The binder covers a patch of a DUF3168 domain-containing protein from Actinomycetes, where a helix lies beside short stretches of strand and a connecting loop. The middle of this surface is largely hydrophobic, with charged side chains around its rim. Every structure and binding outcome described here is a computer prediction rather than a measurement.

Target sequence: MTDRFDTVLADLVRELREAGIGRVDWDPSRLIAPCAVVTLTELEPGTLDGDLTATWETVLIAPDLSRTASIRQLASLLGAALTVIDTDDRIRASSVSLPSSGQHRLPALIITHTTPVKGT

Starting binder sequence: SRRKRFRKQLAALADLWEMLSEGASLEEVEEIYKEMKKVLKKAKKETDLPEEVDAMAEKVLEIFESVAEKLLAEQ

The predicted pose of the binder on its target:
């Protein structure tokens, strides 16, 4: 059964929280690291009949305390996230910012994954 | 599968280690290498794929040696 994109997003946020990621949201202005941000990056037609394929980025973000703390925290966040998210793509290391960190960039892992969603 | 997921975890951690080593002092590179070894040691205890962890540890050591050599040449 295929759900609307807002239902899929809400379920993903809830499941990531249940897996142990304490701060998960789609709106990064509500977040402080350590956290996960779930972002819709693309909608495209599915292979059949009006369904769409949603592409999500789930970004795991550690606070900028020390390089060693970043490894520990991101390893922990990643272990939790992969109990929820199934992906075929390589997980990328990156630096990102949150509104709460201003211009300061934070260490991150980016998981790209897809789900079917209803177009209407 | 659990094996495919575990390989993705290890690859992601190696990429993270490499990114965190950029722009670091030699002391900082040594500190994050020691931390990465601890993370890999913990992963090895929790997995049924210890050979994958050992292969990743070899890659991390090679990167550490390359980065350390470059930093020493810059002194």
């Amino acid at each position: 059964m295929t759900d609307r994109f807002d239902t899929v997003l809400a379920d993903l946020v809830r499941e990531l929280r249940e897996a142990g990621i304490g701060r998960v949201d789609w709106d990064p202005s509500r977040l402080i690291a350590p956290c996960a941000v779930v972002t819709l990056t693309e909608l495209e037609p599915g292979t059949l009949d009006g369904d769409l394929t949603a592409t999500w980025e789930t970004v795991l973000i550690a606070p900028d305390l020390s390089r060693t703390a970043s490894i520990r925290q991101l390893a922990s966040l990643l272990g939790a996230a992969l109990t929820v998210i199934d992906t075929d793509d390589r997980i990328r290391a990156s630096s990102v910012s949150l509104p709460s960190s201003g211009q300061h960039r934070l260490p991150a892992l980016i998981i790209t994954h897809t789900t079917p969603v209803k177009g209407t | 599968s659990r094996r495919k997921r575990f390989r993705k975890q290890l690859a992601a951690l190696a990429d993270l280690w490499e990114m965190l080593s950029e722009g670091a002092s030699l002391e900082e590179v040594e500190e994050i290498y020691k931390e990465m070894k601890k993370v890999l040691k913990k992963a090895k205890k929790e997995t049924d794929l210890p050979e994958e962890v050992d292969a990743m540890a070899e890659k991390v050591l090679e990167i550490f040696e390359s980065v350390a050599e470059k930093l020493l040449a810059e002194q």

The binder has 75 residues and meets the target mainly through its first two helices. Each candidate is compared with the baseline, the best design so far.

The first candidate changes A to P at position 24, in a binder loop where alanine rests against the target's R67. The complex is predicted to bind far less tightly than the baseline, and the model cannot settle on a placement. Proline restricts the backbone and may distort the turn between the helices.

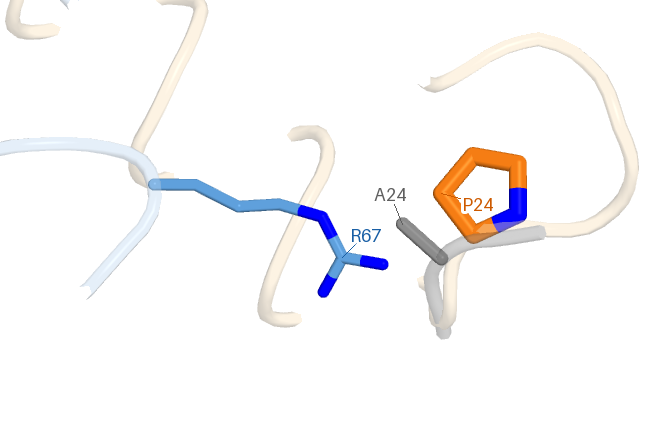
A to P at position 24, overlaid on the earlier pose near R67, with the old side chain gray, the new one orange and target residues blue. Dashes in these pictures mark polar contacts in a single prediction; the text follows the consensus of the predictions, so the two can differ.

In the second helix, E to D at position 28 shortens a side chain that forms a salt bridge with the target's R67. The predicted effect on binding is about null. Aspartate keeps the bridge, suggesting that the shorter reach is sufficient.

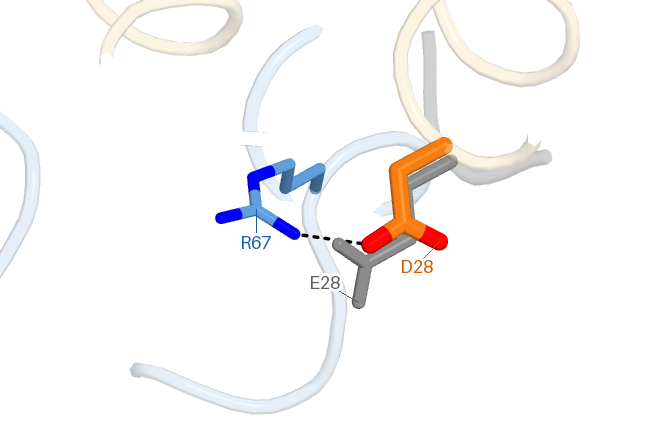
E to D at position 28, with the target's R67.

K to F at position 4 replaces a first-helix lysine paired with the target's D88. With this edit in place, modelled binding stays roughly level. Phenylalanine only brushes D88, while the binder's R5 gains a salt bridge to the target's D86, which may compensate.

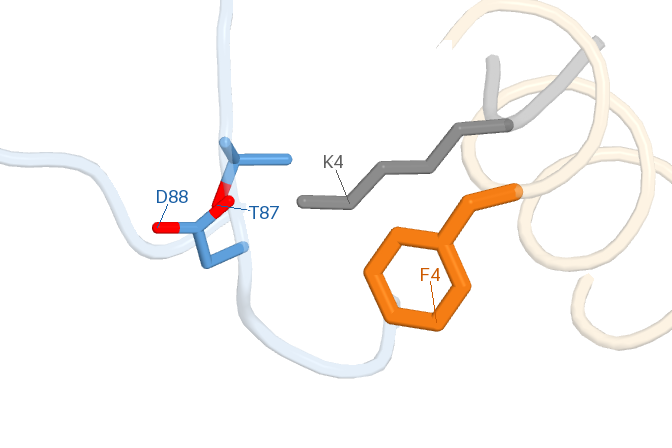
K to F at position 4, with the target's T87 and D88.

R to G at position 5 removes a side chain that lies against the target's L82 and hydrogen-bonds to its backbone. The variant shows essentially unchanged predicted binding. Glycine hardly reaches L82, so this peripheral contact appears dispensable.

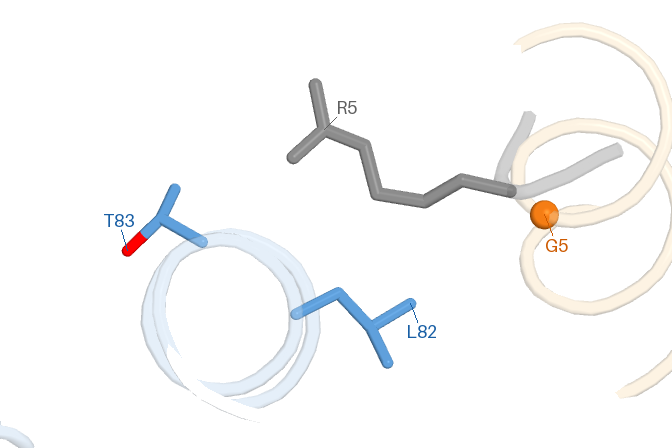
R to G at position 5, with the target's L82 and T83.

The next candidate pairs K to R at position 4 with M to Y at position 19. The lysine bridges to the target's D88, and the methionine lies over its A93, S94 and P107. In silico, the pair should raise affinity, and it becomes the baseline. Arginine keeps the bridge. Tyrosine still covers A93 and S94 and adds hydrogen bonding to S95, including its backbone. A ring tipped with a hydroxyl plausibly suits this partly polar strand, though neither edit is tested alone.

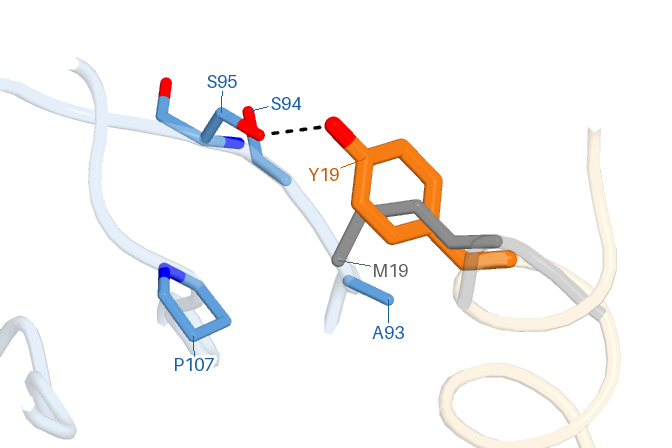
M to Y at position 19, with the target's A93, S94, S95 and P107.

Y to F at position 19 removes the hydroxyl from that ring beside S95, while A to Y at position 24 enlarges a residue that grazes the target's R67. The complex is expected to be much weaker than the baseline, and no reliable arrangement emerges. Lost hydrogen bonding, a crowded loop or both could be responsible.

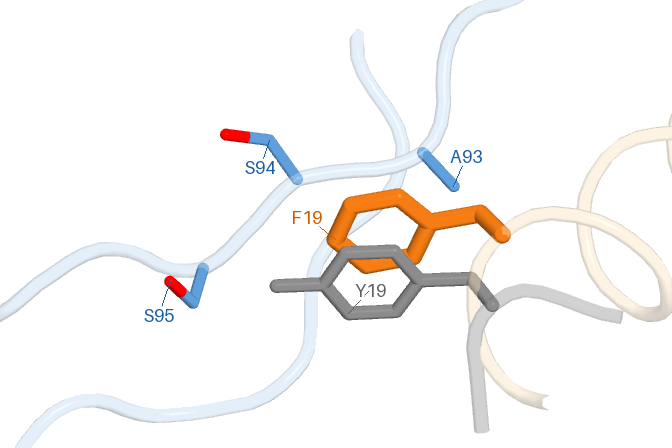
Y to F at position 19, with the target's A93, S94 and S95.

K to E at position 41 reverses a second-helix charge that has no lasting contact with the target. Its computed effect is negligible. Glutamate also stays clear of the target, which probably explains the indifference.

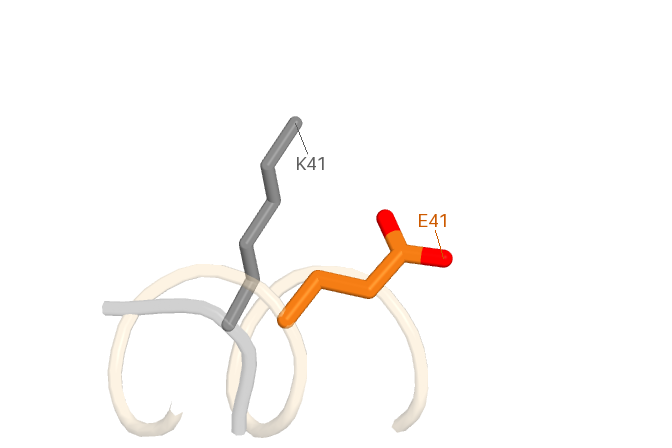
K to E at position 41, with no target residue close enough to draw.

K to A at position 8 trims a lysine that touches the target's T87, D88 and I91 and hydrogen-bonds to the backbone of D88 and D89. With alanine in place, predicted binding rises, and the edit is carried forward. Only a faint contact with I91 remains, so the contacts do not explain the gain. Holding a charged, flexible chain against this loop may cost more than it returns.

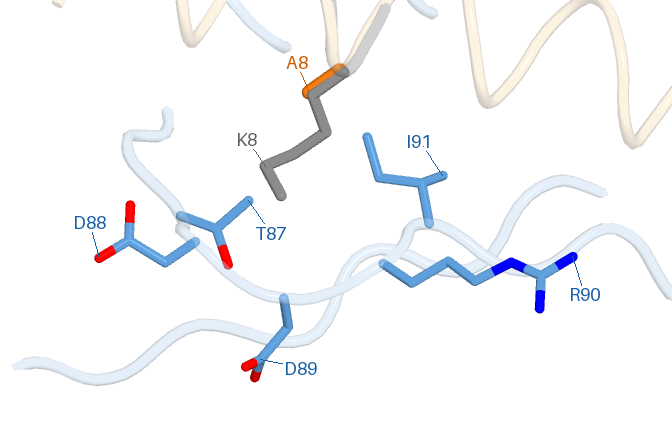
K to A at position 8, with the target's loop from T87 to I91.

A to D at position 24 puts an acid where alanine meets the target's R67. The variant shows sharply reduced binding in the model, which finds no dependable docking. A nearby opposite charge is apparently not enough. Together with the proline and tyrosine candidates, this suggests that the loop depends on alanine's small size or backbone preferences.

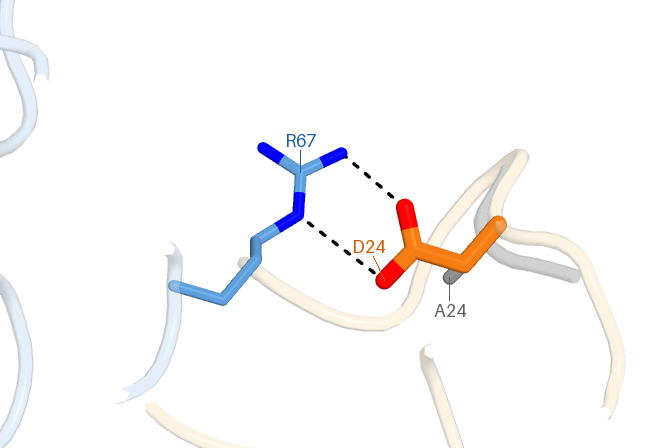
A to D at position 24, with the target's R67.

Another candidate combines L to F at position 20 with F to Y at position 64. The leucine contacts the target's I71 and hydrogen-bonds through its backbone to R67, while position 64, in the third helix, has no stable target contact. These edits should greatly lower computed affinity. F20 keeps the hydrogen bond and spreads across R67, S70, I71 and P107, but the binder's L16 loses I71 and A93, and its L13 loses L78. The ring may displace its neighbors, although Y64, still away from the target, could instead disturb the binder's fold.

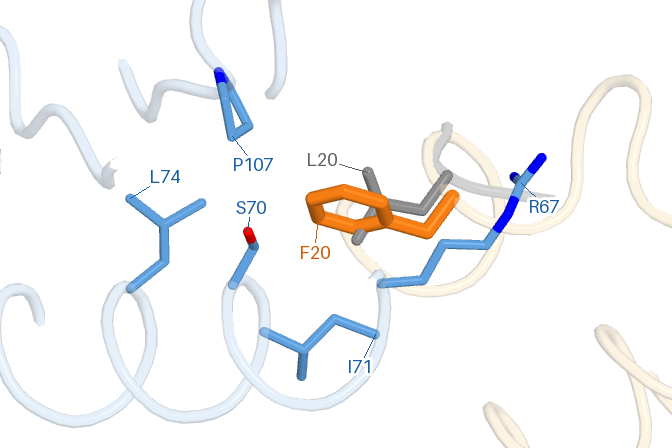
L to F at position 20, with the target's R67, S70, I71, L74 and P107.

E to L at position 28 comes with E to T at position 31. The first glutamate bridges to the target's R67, and the second skims T68. The complex is predicted to bind less tightly than the baseline. Both new residues touch T68 and I71, with L28 also meeting R67 and T31 meeting R72. The added packing probably fails to repay the lost salt bridge and negative charge.

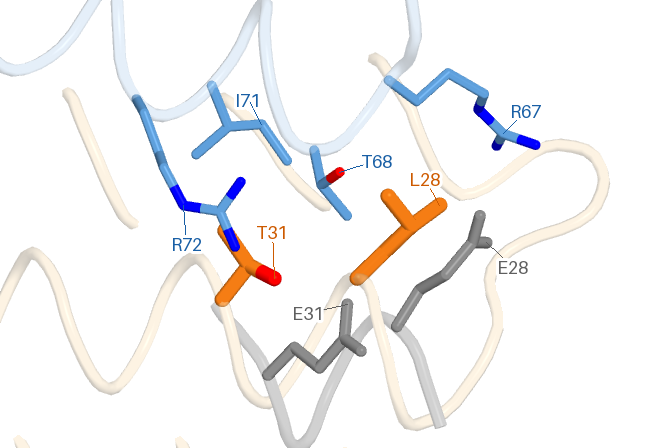
E to L at position 28 and E to T at position 31, with the old binder overlaid on the new pose beside R67, T68, I71 and R72.

A to M at position 8 and Q to F at position 9 replace an alanine just reaching the target's I91 and a glutamine lying on L78 and L82. The predicted net effect is close to null. Methionine contacts T87 and I91, while phenylalanine covers A75, L78 and G79. The binder's L13 loses L78, so packing may simply be redistributed.

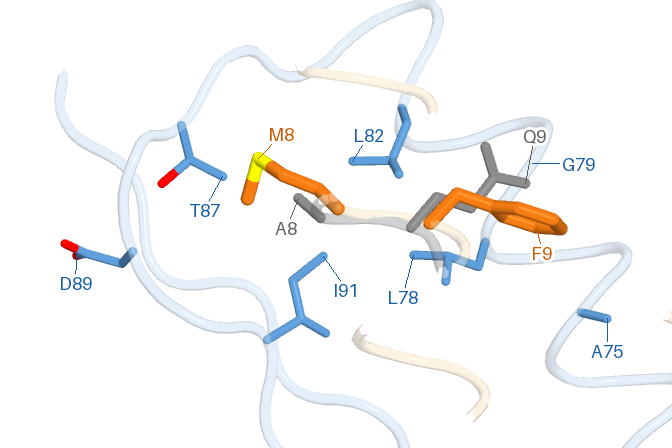
A to M at position 8 and Q to F at position 9, with target residues including A75, L78, T87 and I91.

V to L at position 39 lengthens a second-helix residue in light contact with the target's I71 and A75. With leucine in place, modelled binding falls. It meets both more fully, but the binder's I32 loses the target's T68, perhaps because leucine's shape nudges the helix aside.

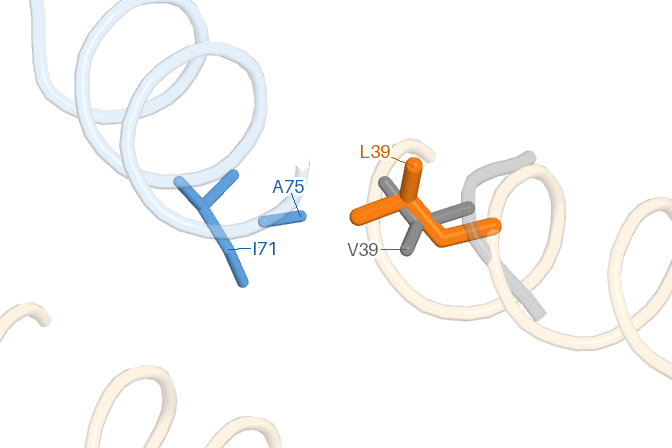
V to L at position 39, with the target's I71 and A75.

V to I at position 39 is then paired with E to K at position 31, where the old residues lightly touch the target's I71 and A75, and its T68, respectively. The variant shows about the same predicted binding as the baseline. Lysine remains marginal, while isoleucine sits against I71 and A75. Branching near the backbone, as in valine, may fit better than leucine's shape, though the second edit clouds the comparison.

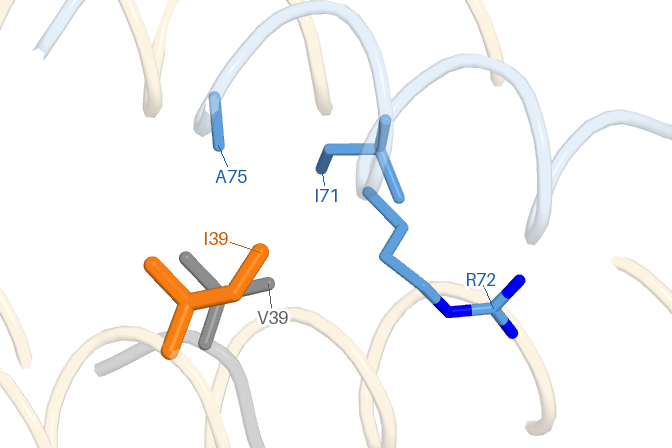
V to I at position 39, with the target's I71, R72 and A75.

E to Q at position 28 and E to K at position 35 alter the binder's salt-bridge partners for R67 and R72, with E35 also contacting the target's T68 and I71. In silico, affinity should drop steeply, and the binder's placement becomes uncertain. Neutralizing one acid and reversing the other probably turns attraction to these arginines into repulsion.

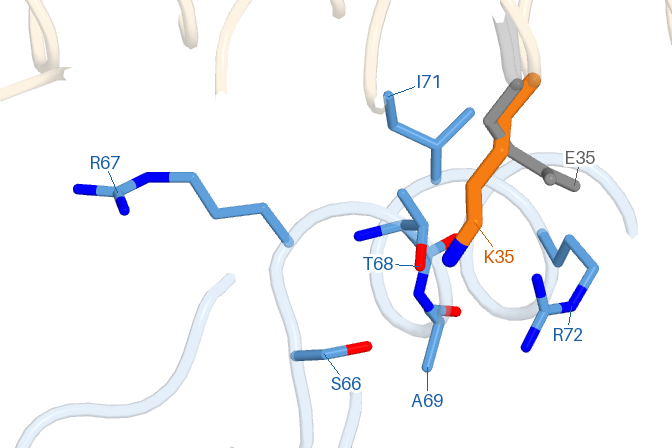
E to K at position 35, overlaid on the earlier pose near target residues including R67, T68, I71 and R72.

L to A at position 16 shrinks a side chain nestled among the target's I71, L74, A93 and L109. The complex is predicted to be far weaker than the baseline. Alanine scarcely reaches these residues, likely leaving a hollow in the hydrophobic center of the interface.

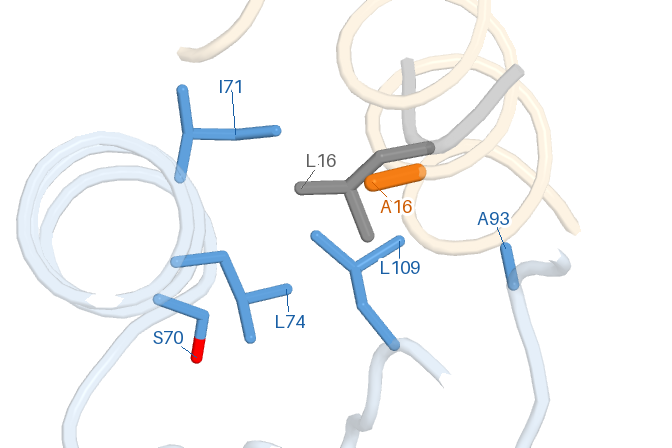
L to A at position 16, with the target's S70, I71, L74, A93 and L109.

Q to W at position 9 accompanies I to Y at position 32. The glutamine rests on the target's L78 and L82, and the isoleucine on R67, T68 and I71. The computed effect is favorable, and both edits are kept. Tryptophan covers A75 and L78 and hydrogen-bonds to the backbone of A75, while Y32 and the binder's M36 meet I71. Unlike the phenylalanine tried earlier, tryptophan can donate a hydrogen bond from its ring, which may help, but the gain cannot be assigned to either edit alone.

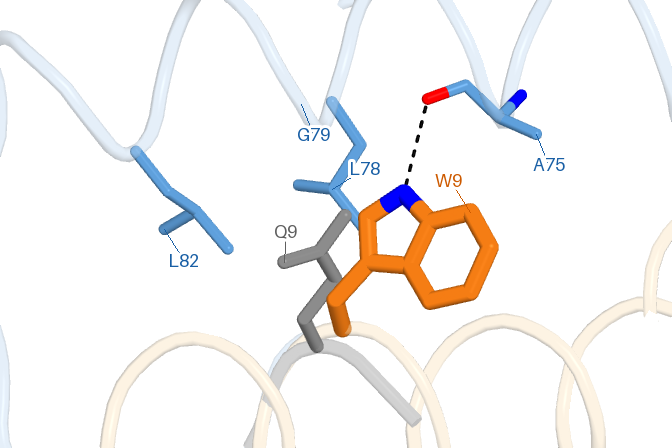
Q to W at position 9, with the target's A75, L78, G79 and L82.

This candidate is the best overall, carrying R4, A8, W9, Y19 and Y32. Its interface is modelled with confidence, and it is predicted to bind far better than the starting design.

Final binder sequence: SRRRRFRAWLAALADLWEYLSEGASLEEVEEYYKEMKKVLKKAKKETDLPEEVDAMAEKVLEIFESVAEKLLAEQ

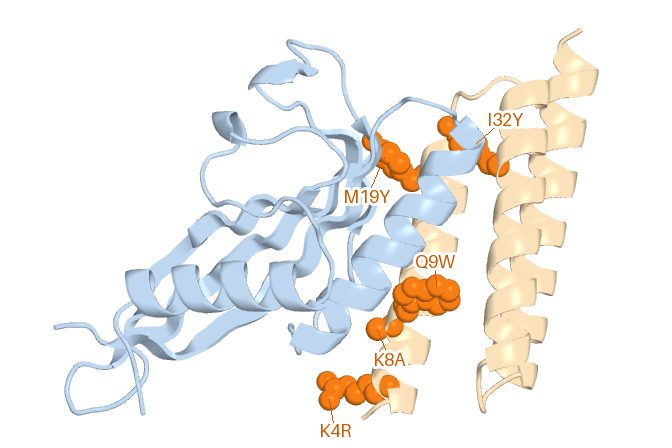
The whole final complex, with the target pale blue, the binder pale orange and side chains that differ from the start as orange spheres.

For this target, the predictions favor a well-filled hydrophobic center, with the binder's L16 between the target's helix and strands and its L20 against I71. Around that center they favor aromatics able to hydrogen-bond, Y19 at the target's S95 and W9 at its A75, along with Y32 against I71, although each arrived with another edit. Acids at binder positions 28 and 35 complement R67 and R72, with aspartate also serving at 28. Alanine is preferred to lysine at position 8, while positions 4, 5 and 41 tolerate the changes tried.

The predictions argue against shrinking the binder's L16, replacing its A24, putting leucine at 39 or stripping the acids that face the arginines, and less certainly against enlarging L20. On this surface, well-matched shape and charge appear to matter more than added contact.